User: The target is a stress-response A/B barrel domain-containing protein: MTIVHIVLFEFKPTVGLATIQDVCSRMLNLRTQCIHPTSQKPYIRASSGGRDNSPEGQQGGFSHGFVVEFENEDDRKYYLEKDPAHLSFVKSLDGIMQRARIVDYEPGVF

The starting nanobody, numbered sequentially along its chain: QVQLQESGGGLVQAGGSLRLSCTTSGFIFSRFTMSWFRQAPGEEREFVGAISGLGGNTYYADSVKGRFTISRDNAKNTFYLQMNSLKTEDTAVYYCAAGLFRNTDADGYDYWGQGTQVTVSS

Co-folded model of the target and the binder:
Amino acid sequence: MTIVHIVLFEFKPTVGLATIQDVCSRMLNLRTQCIHPTSQKPYIRASSGGRDNSPEGQQGGFSHGFVVEFENEDDRKYYLEKDPAHLSFVKSLDGIMQRARIVDYEPGVF
Amino acid sequence: QVQLQESGGGLVQAGGSLRLSCTTSGFIFSRFTMSWFRQAPGEEREFVGAISGLGGNTYYADSVKGRFTISRDNAKNTFYLQMNSLKTEDTAVYYCAAGLFRNTDADGYDYWGQGTQVTVSS
Repeated sequence: MTIVHIVLFEFKPTVGLATIQDVCSRMLNLRTQCIHPTSQKPYIRASSGGRDNSPEGQQGGFSHGFVVEFENEDDRKYYLEKDPAHLSFVKSLDGIMQRARIVDYEPGVF
Repeated sequence: QVQLQESGGGLVQAGGSLRLSCTTSGFIFSRFTMSWFRQAPGEEREFVGAISGLGGNTYYADSVKGRFTISRDNAKNTFYLQMNSLKTEDTAVYYCAAGLFRNTDADGYDYWGQGTQVTVSS
């Protein structure tokens, strides 16, 4: 069953635009860099993201959002716990990121 | 449900030592930065130190550097604070906190324990 993984980022106020753009590019590149050890193929089904442009003012300080899709729970588990590309990316955010907010769901499961 | 539970607080003489523990459940512990904060009566929560989830880097407030040591045991989902050379100024309620990234600001942490009292007598 498809898993939707939503990530919101708030960058530290001292972080400049070039660094923000680099982080966002690297986040999107995970789709090609995250390779499943068994299949030796990319396993992220879909990935997108962008800078917030909502006029509603309900962002809560988060400036960027990303949506990542997995085919199943096992792929998400590998991504979160083992995938060296993903873990290296997360480690690189120390000192750059203020907060993240993460929500996951299976479409249609309420 | 995410839970953080502090233990190990108590009364200790100045110059003494105390070790606090924070046991956790409900999240992937190895992915979270864990931090200790403390709060004396009438004051805001003060950053004590943090240890990153990935890489295990430690960070300390200047007021405790050299006296306090932070560590974690990912196999036991437990986070520790070793406090040595305690001073009366260290008297406070100590809280463990969890967030994805290192912050010295309390607002950067998503989950909090209920606190454990540390009292340092002269």

Advisor: All structures and binding outcomes here are computed predictions, not measurements.

User: Determine whether R31W+N103Q retains, exceeds or falls short of the starting design's binding. Binder R31 rests against target V90, while N103 hydrogen-bonds to target K12 and the Q98 backbone.

Advisor: It is predicted to fall short. No reliable binding arrangement emerges, so contacts cannot show whether the bulky tryptophan or the longer amide is responsible.

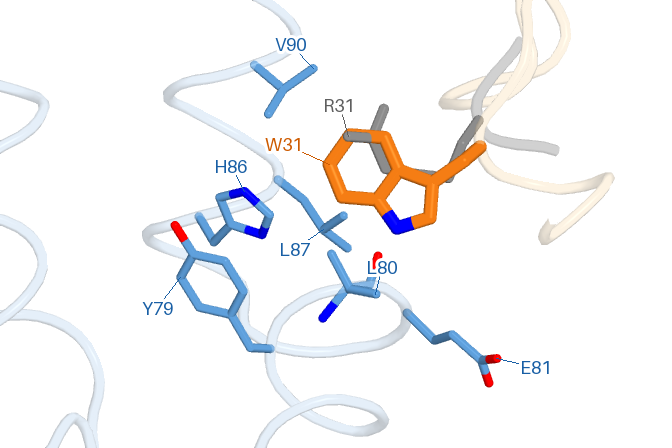
R31W near target L80, L87 and V90, with the old side chain gray, the new one orange and target residues blue. Here and below, any dashes link polar atoms that lie close in one sampled model; the text counts only contacts that most of the models share.

User: Identify the impact of G55R+R102V on binding. Binder G55 grazes target K91, and R102 makes a salt bridge with target D94 and a backbone hydrogen bond to K12.

Advisor: Predicted binding strength decreases, and the nanobody's placement is uncertain. Valine cannot form polar side-chain contacts, and arginine near target K91 may bring crowding or repulsion.

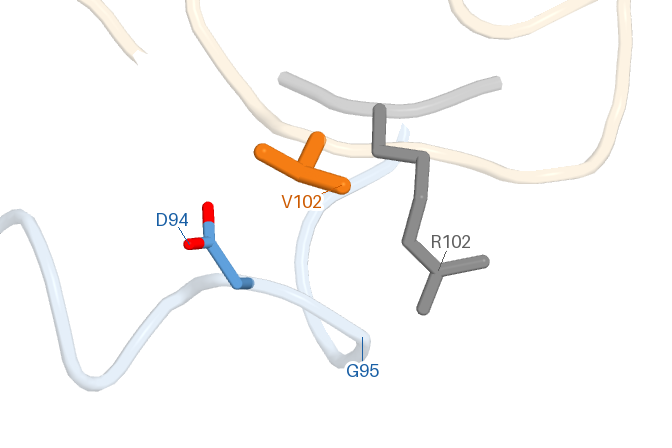
R102V beside target D94 and G95.

User: I'm worried S52Y+R102T might wreck binding. Should I be? Binder S52 only brushes target D94, the salt-bridge partner of binder R102.

Advisor: No, it is predicted to enhance binding greatly, making this the best design so far. Y52 hydrogen-bonds to the target's V90 backbone and lies against K91 and D94. T102 loses the salt bridge but keeps the backbone bond to target K12. Elsewhere, binder N57 gains a hydrogen bond to target D94, Y59 settles against that aspartate, and L100 meets target A100. Tyrosine plausibly fills space that serine leaves empty, though either mutation could contribute.

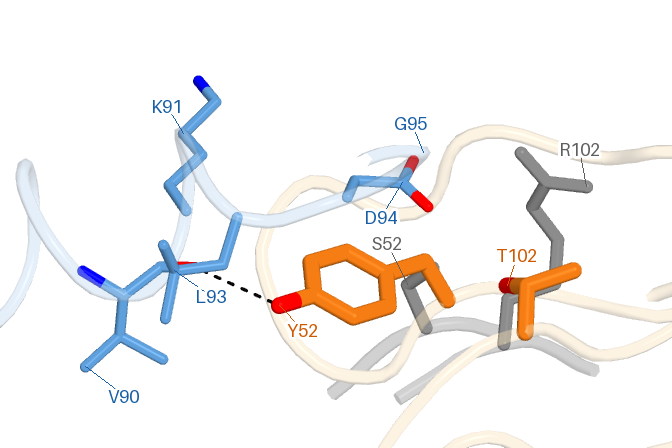
S52Y+R102T with target V90, K91 and D94.

User: Would adding F101Y+D110S disrupt binding? In CDR3, F101 nestles among target L93 and M97 through A100, and D110 forms a salt bridge with target R101.

Advisor: Yes, modelled binding is severely disrupted, with no dependable structure. Tyrosine may push a hydroxyl into a largely nonpolar site, while serine gives up the charge pair.

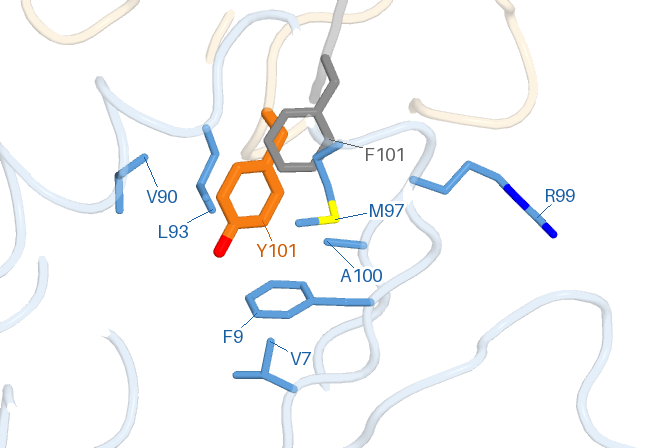
F101Y among target V7, F9, L93 and M97.

User: How does L54W+D110W compare with the best design so far? In CDR2, L54 touches the target's helical L87, V90 and K91, while binder D110 pairs with target R101.

Advisor: It falls far short in the predictions, and its contacts are unresolved. Tryptophan may be too large against the helix, and it cannot replace aspartate in a salt bridge.

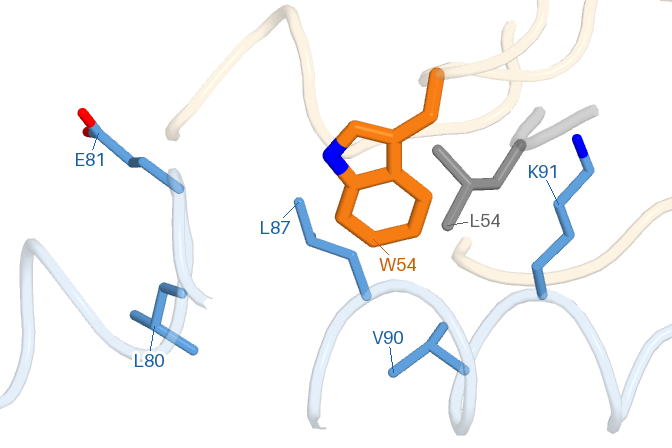
L54W near target L87, V90 and K91.

User: What does G55R+L100F do to binding? Binder G55 skims target K91, and L100 contacts A100 on a target strand.

Advisor: Computed binding strength drops sharply, leaving no trustworthy complex. The earlier design containing G55R also loses ground, hinting that arginine fits poorly there, but the rigid phenylalanine ring could also interfere.

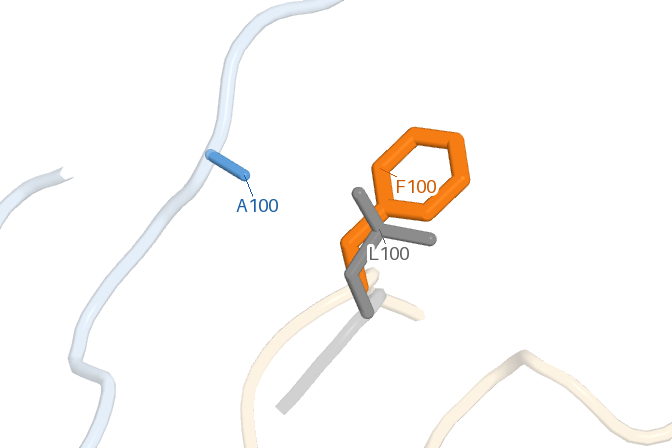
L100F beside target A100, overlaid on the earlier design's pose.

User: Should I worry about R31L+L54V? In CDR1, R31 now hydrogen-bonds to the target's L80 backbone, while binder L54 sits against target L87, V90 and K91.

Advisor: No, binding is predicted to improve, and both mutations carry forward. L31 lies against target L80, and V54 keeps all three helix partners. Binder I28 picks up target L80 and E81, although N103 loses its bonds to target K12 and Q98. Compact hydrophobic side chains may fit these helices more snugly, but the two effects are not separated.

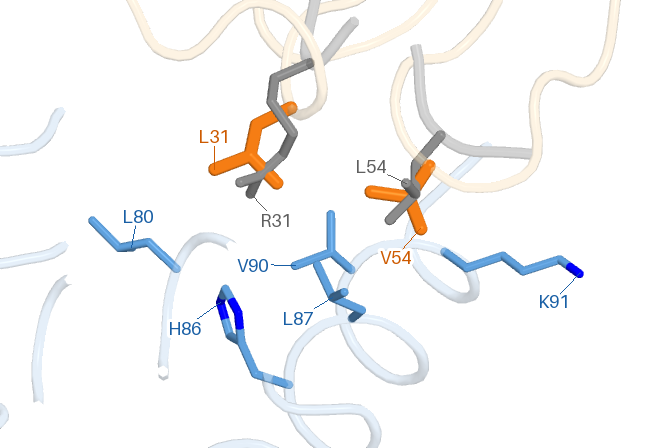
R31L+L54V with target L80, L87, V90 and K91.

User: Would V54Y+D110Q disrupt binding? Binder V54 touches target L87, V90 and K91, and D110 still pairs with target R101.

Advisor: Yes, predicted binding is far weaker, without a settled arrangement. The likely problems are an oversized ring against the helix and a neutral amide facing a positive charge.

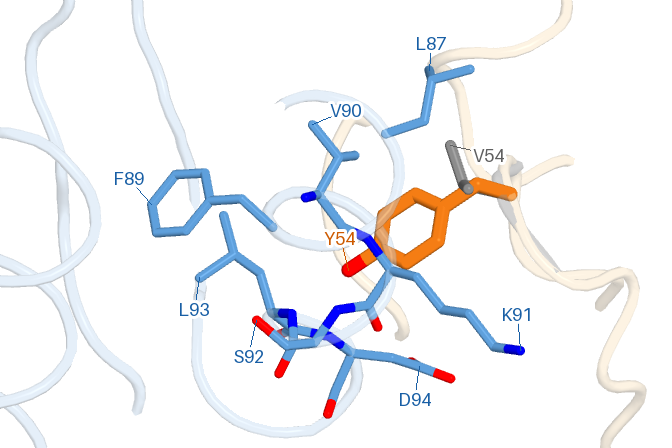
V54Y near target L87, V90 and K91, superimposed on the earlier design's pose.

User: Does V54I+F101N retain, exceed or fall short of the best design so far? Binder V54 meets the same helix, and F101 contacts target L93 and M97 through A100.

Advisor: Its expected binding falls far short, and the model cannot place it reliably. Isoleucine adds just one carbon, so replacing a hydrophobic ring with a small polar amide seems the likelier cause.

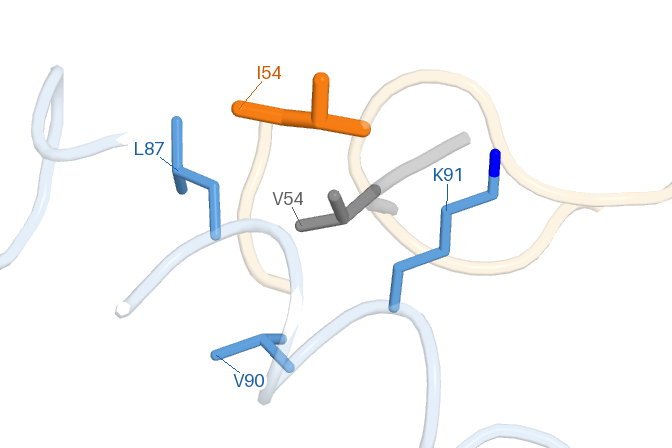
V54I with target L87, V90 and K91, laid onto the earlier design's pose.

User: Identify the impact of Y52F+Y59H. Binder Y52 bonds to the target's V90 backbone and touches K91 and D94, while Y59 both hydrogen-bonds to and leans on target D94.

Advisor: Predicted binding strength decreases. F52 touches target V90, K91 and D94 but lacks the hydrogen bond, whereas H59 keeps its bond to D94 but loses the packing. Binder N103 regains its bond to the target's Q98 backbone, apparently without compensating. Tyrosine may suit these sites by supplying both ring and hydroxyl.

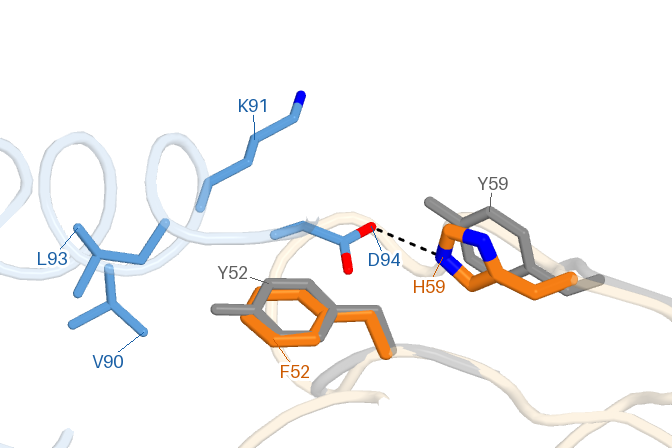
Y52F+Y59H beside target V90, K91 and D94.

User: I'm worried D107Q+G108W might hurt binding. Should I be? Neither D107 nor G108, both in CDR3, has a consistent contact with the target.

Advisor: No, the prediction is stronger binding, and this becomes the best design so far. W108 lies against target E10, Q98 and R99, and binder N103 recovers its bond to target K12. Q107 still has no stable partner. The broad indole probably adds contact along those long strand side chains, though removing the binder's negative charge may also help.

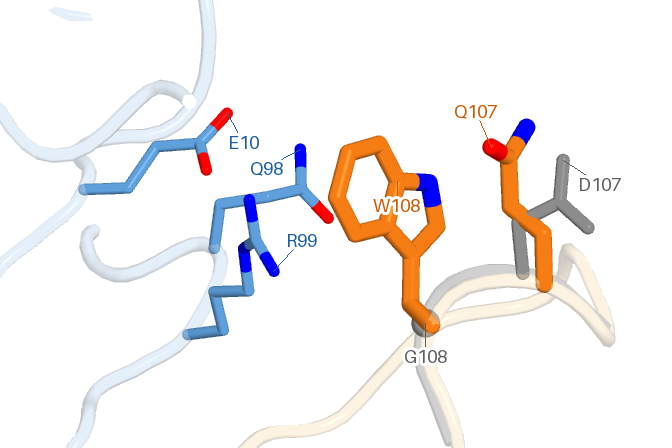
D107Q+G108W with target E10, Q98 and R99.

User: Would Y52R+F101V disrupt binding? Binder Y52 engages target V90, K91 and D94, and F101 lies between target L93 and the stretch from M97 to A100.

Advisor: Yes, a large loss is predicted, with no clear binding mode. Valine probably underfills the phenylalanine site, and arginine may be repelled by target K91.

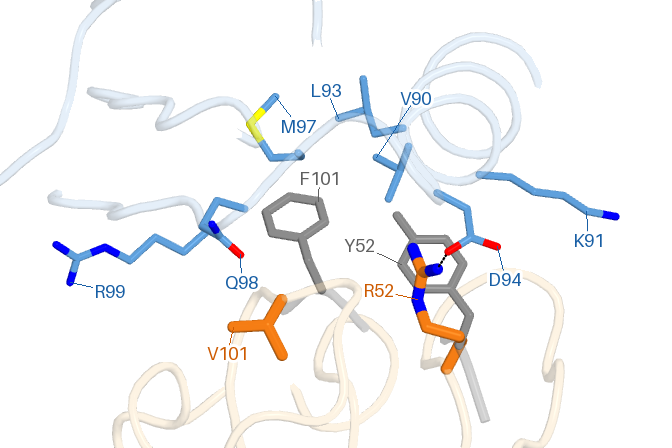
Y52R+F101V among target K91, L93, D94 and M97.

User: Determine how I28N+N57R compares with the best design so far. Binder I28 touches target L80 and E81, and N57 hydrogen-bonds to target D94.

Advisor: Computed binding falls far short, and the new contacts are uncertain. N28 offers less hydrophobic surface, and R57 may be too long to fit beside target D94 despite its complementary charge.

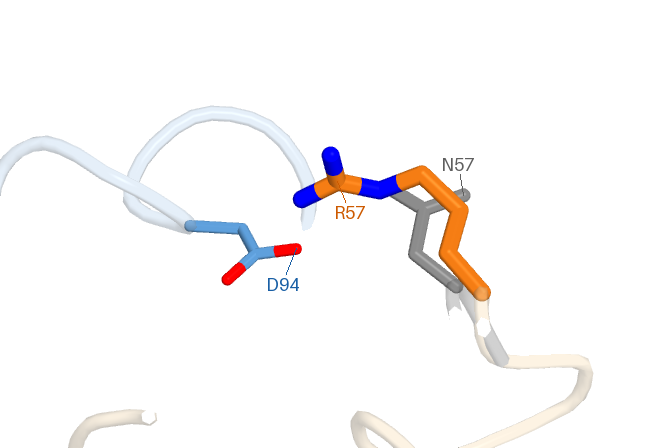
N57R beside target D94, overlaid on the earlier design's pose.

User: What is the impact of Y52L+Y59F on binding? Binder Y52 hydrogen-bonds to the target's V90 backbone and rests on K91 and D94, while binder Y59 both bonds to and presses against target D94.

Advisor: Predicted binding strength decreases greatly. L52 reaches only target D94, and F59 hardly meets it. Binder N57 also loses its bond to target D94, F101 loses contact with target Q98, and T102's backbone bond shifts from target K12 to D94. Removing both hydroxyls and one ring probably loosens the network around that aspartate, with effects spreading into CDR3.

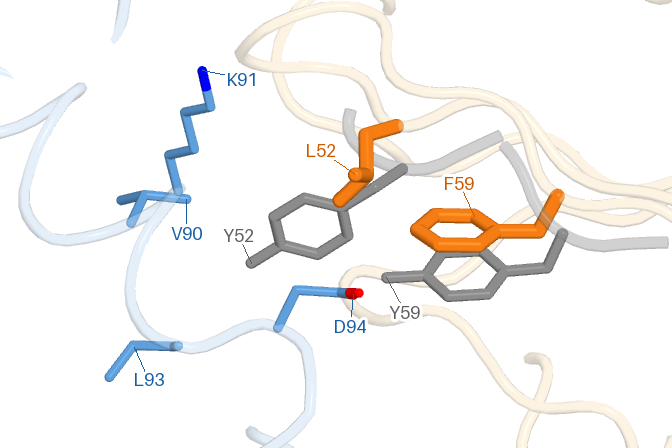
Y52L+Y59F with target V90, K91, L93 and D94.

User: Should I be concerned about F101Y+W108H? Binder F101 occupies the site formed by target L93 and M97 through A100, and W108 covers target E10, Q98 and R99.

Advisor: Yes, binding is predicted to worsen greatly, and no well-defined complex emerges. This second setback with F101Y, alongside a different mutation, suggests that the site dislikes a hydroxyl. Histidine also offers less surface than tryptophan, so it may share the blame.

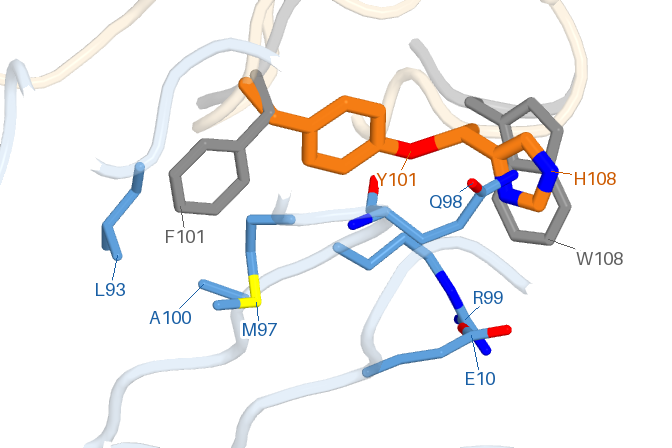
F101Y+W108H among target E10, L93, M97, Q98 and R99.

User: Would I28H+N103L disrupt binding? Binder I28 rests against target L80 and E81, and N103 bonds to target K12.

Advisor: Yes, modelled binding weakens greatly, with no reliable complex to inspect. Leucine's side chain cannot hydrogen-bond, and histidine may match target L80 less well than isoleucine does.

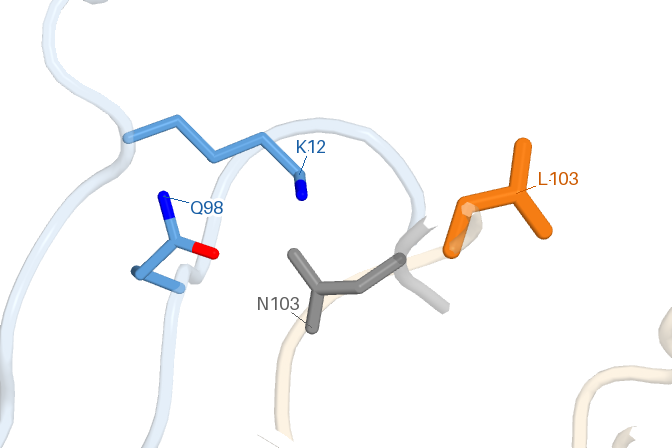
N103L beside target K12 and Q98, overlaid on the earlier design's pose.

User: Determine whether V54W+F101W retains, exceeds or falls short of the best design so far. Binder V54 contacts target L87, V90 and K91, and F101 sits among target L93 and M97 through A100.

Advisor: It is predicted to fall far short, and its position on the target is unclear. Tryptophan may overfill either site, consistent with the earlier losses in designs carrying large rings at binder position 54.

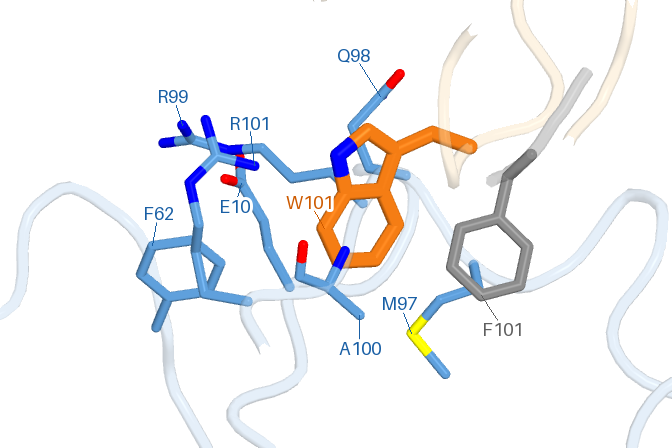
F101W near target E10, F62, M97 and R99.

User: Which design is best overall?

Advisor: The best carries R31L+S52Y+L54V+R102T+D107Q+G108W. It is predicted to bind far better than the starting nanobody, and its interface is modelled with confidence.

Its sequence is: QVQLQESGGGLVQAGGSLRLSCTTSGFIFSLFTMSWFRQAPGEEREFVGAIYGVGGNTYYADSVKGRFTISRDNAKNTFYLQMNSLKTEDTAVYYCAAGLFTNTDAQWYDYWGQGTQVTVSS

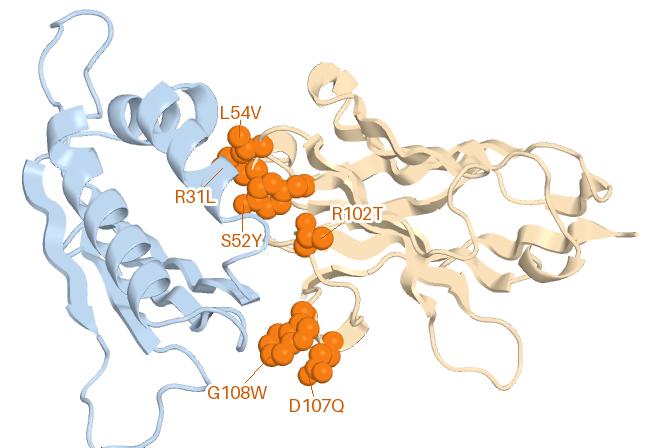
The whole final complex, with the target pale blue, the binder pale orange and side chains that differ from the start shown as orange spheres.

User: What does this target want from a binder?

Advisor: Every design changes two residues at once, so preferences at single positions are inferences. The predictions favor phenylalanine at binder position 101, tucked among target L93 and M97 through A100, and tryptophan at 108 lying across target E10, Q98 and R99. They favor aliphatic side chains against the helices, with binder I28 and L31 at target L80 and binder V54 at target L87, V90 and K91. Binder L100 adds a similar contact with target A100.

The preferred polar contacts center on target D94, which hydrogen-bonds to binder N57, Y59 and T102 in the final model. Binder Y52 rests against it while bonding to the target's V90 backbone. Binder T102 and N103 engage target K12, and D110 supplies a negative charge opposite target R101.

On the binder, the predictions argue against making position 101 smaller, larger or more polar, placing aromatic rings at 54, or removing the charge at 110. They also disfavor giving up the tyrosines at 52 and 59, polar residues at 28, and arginine at 55 or 57.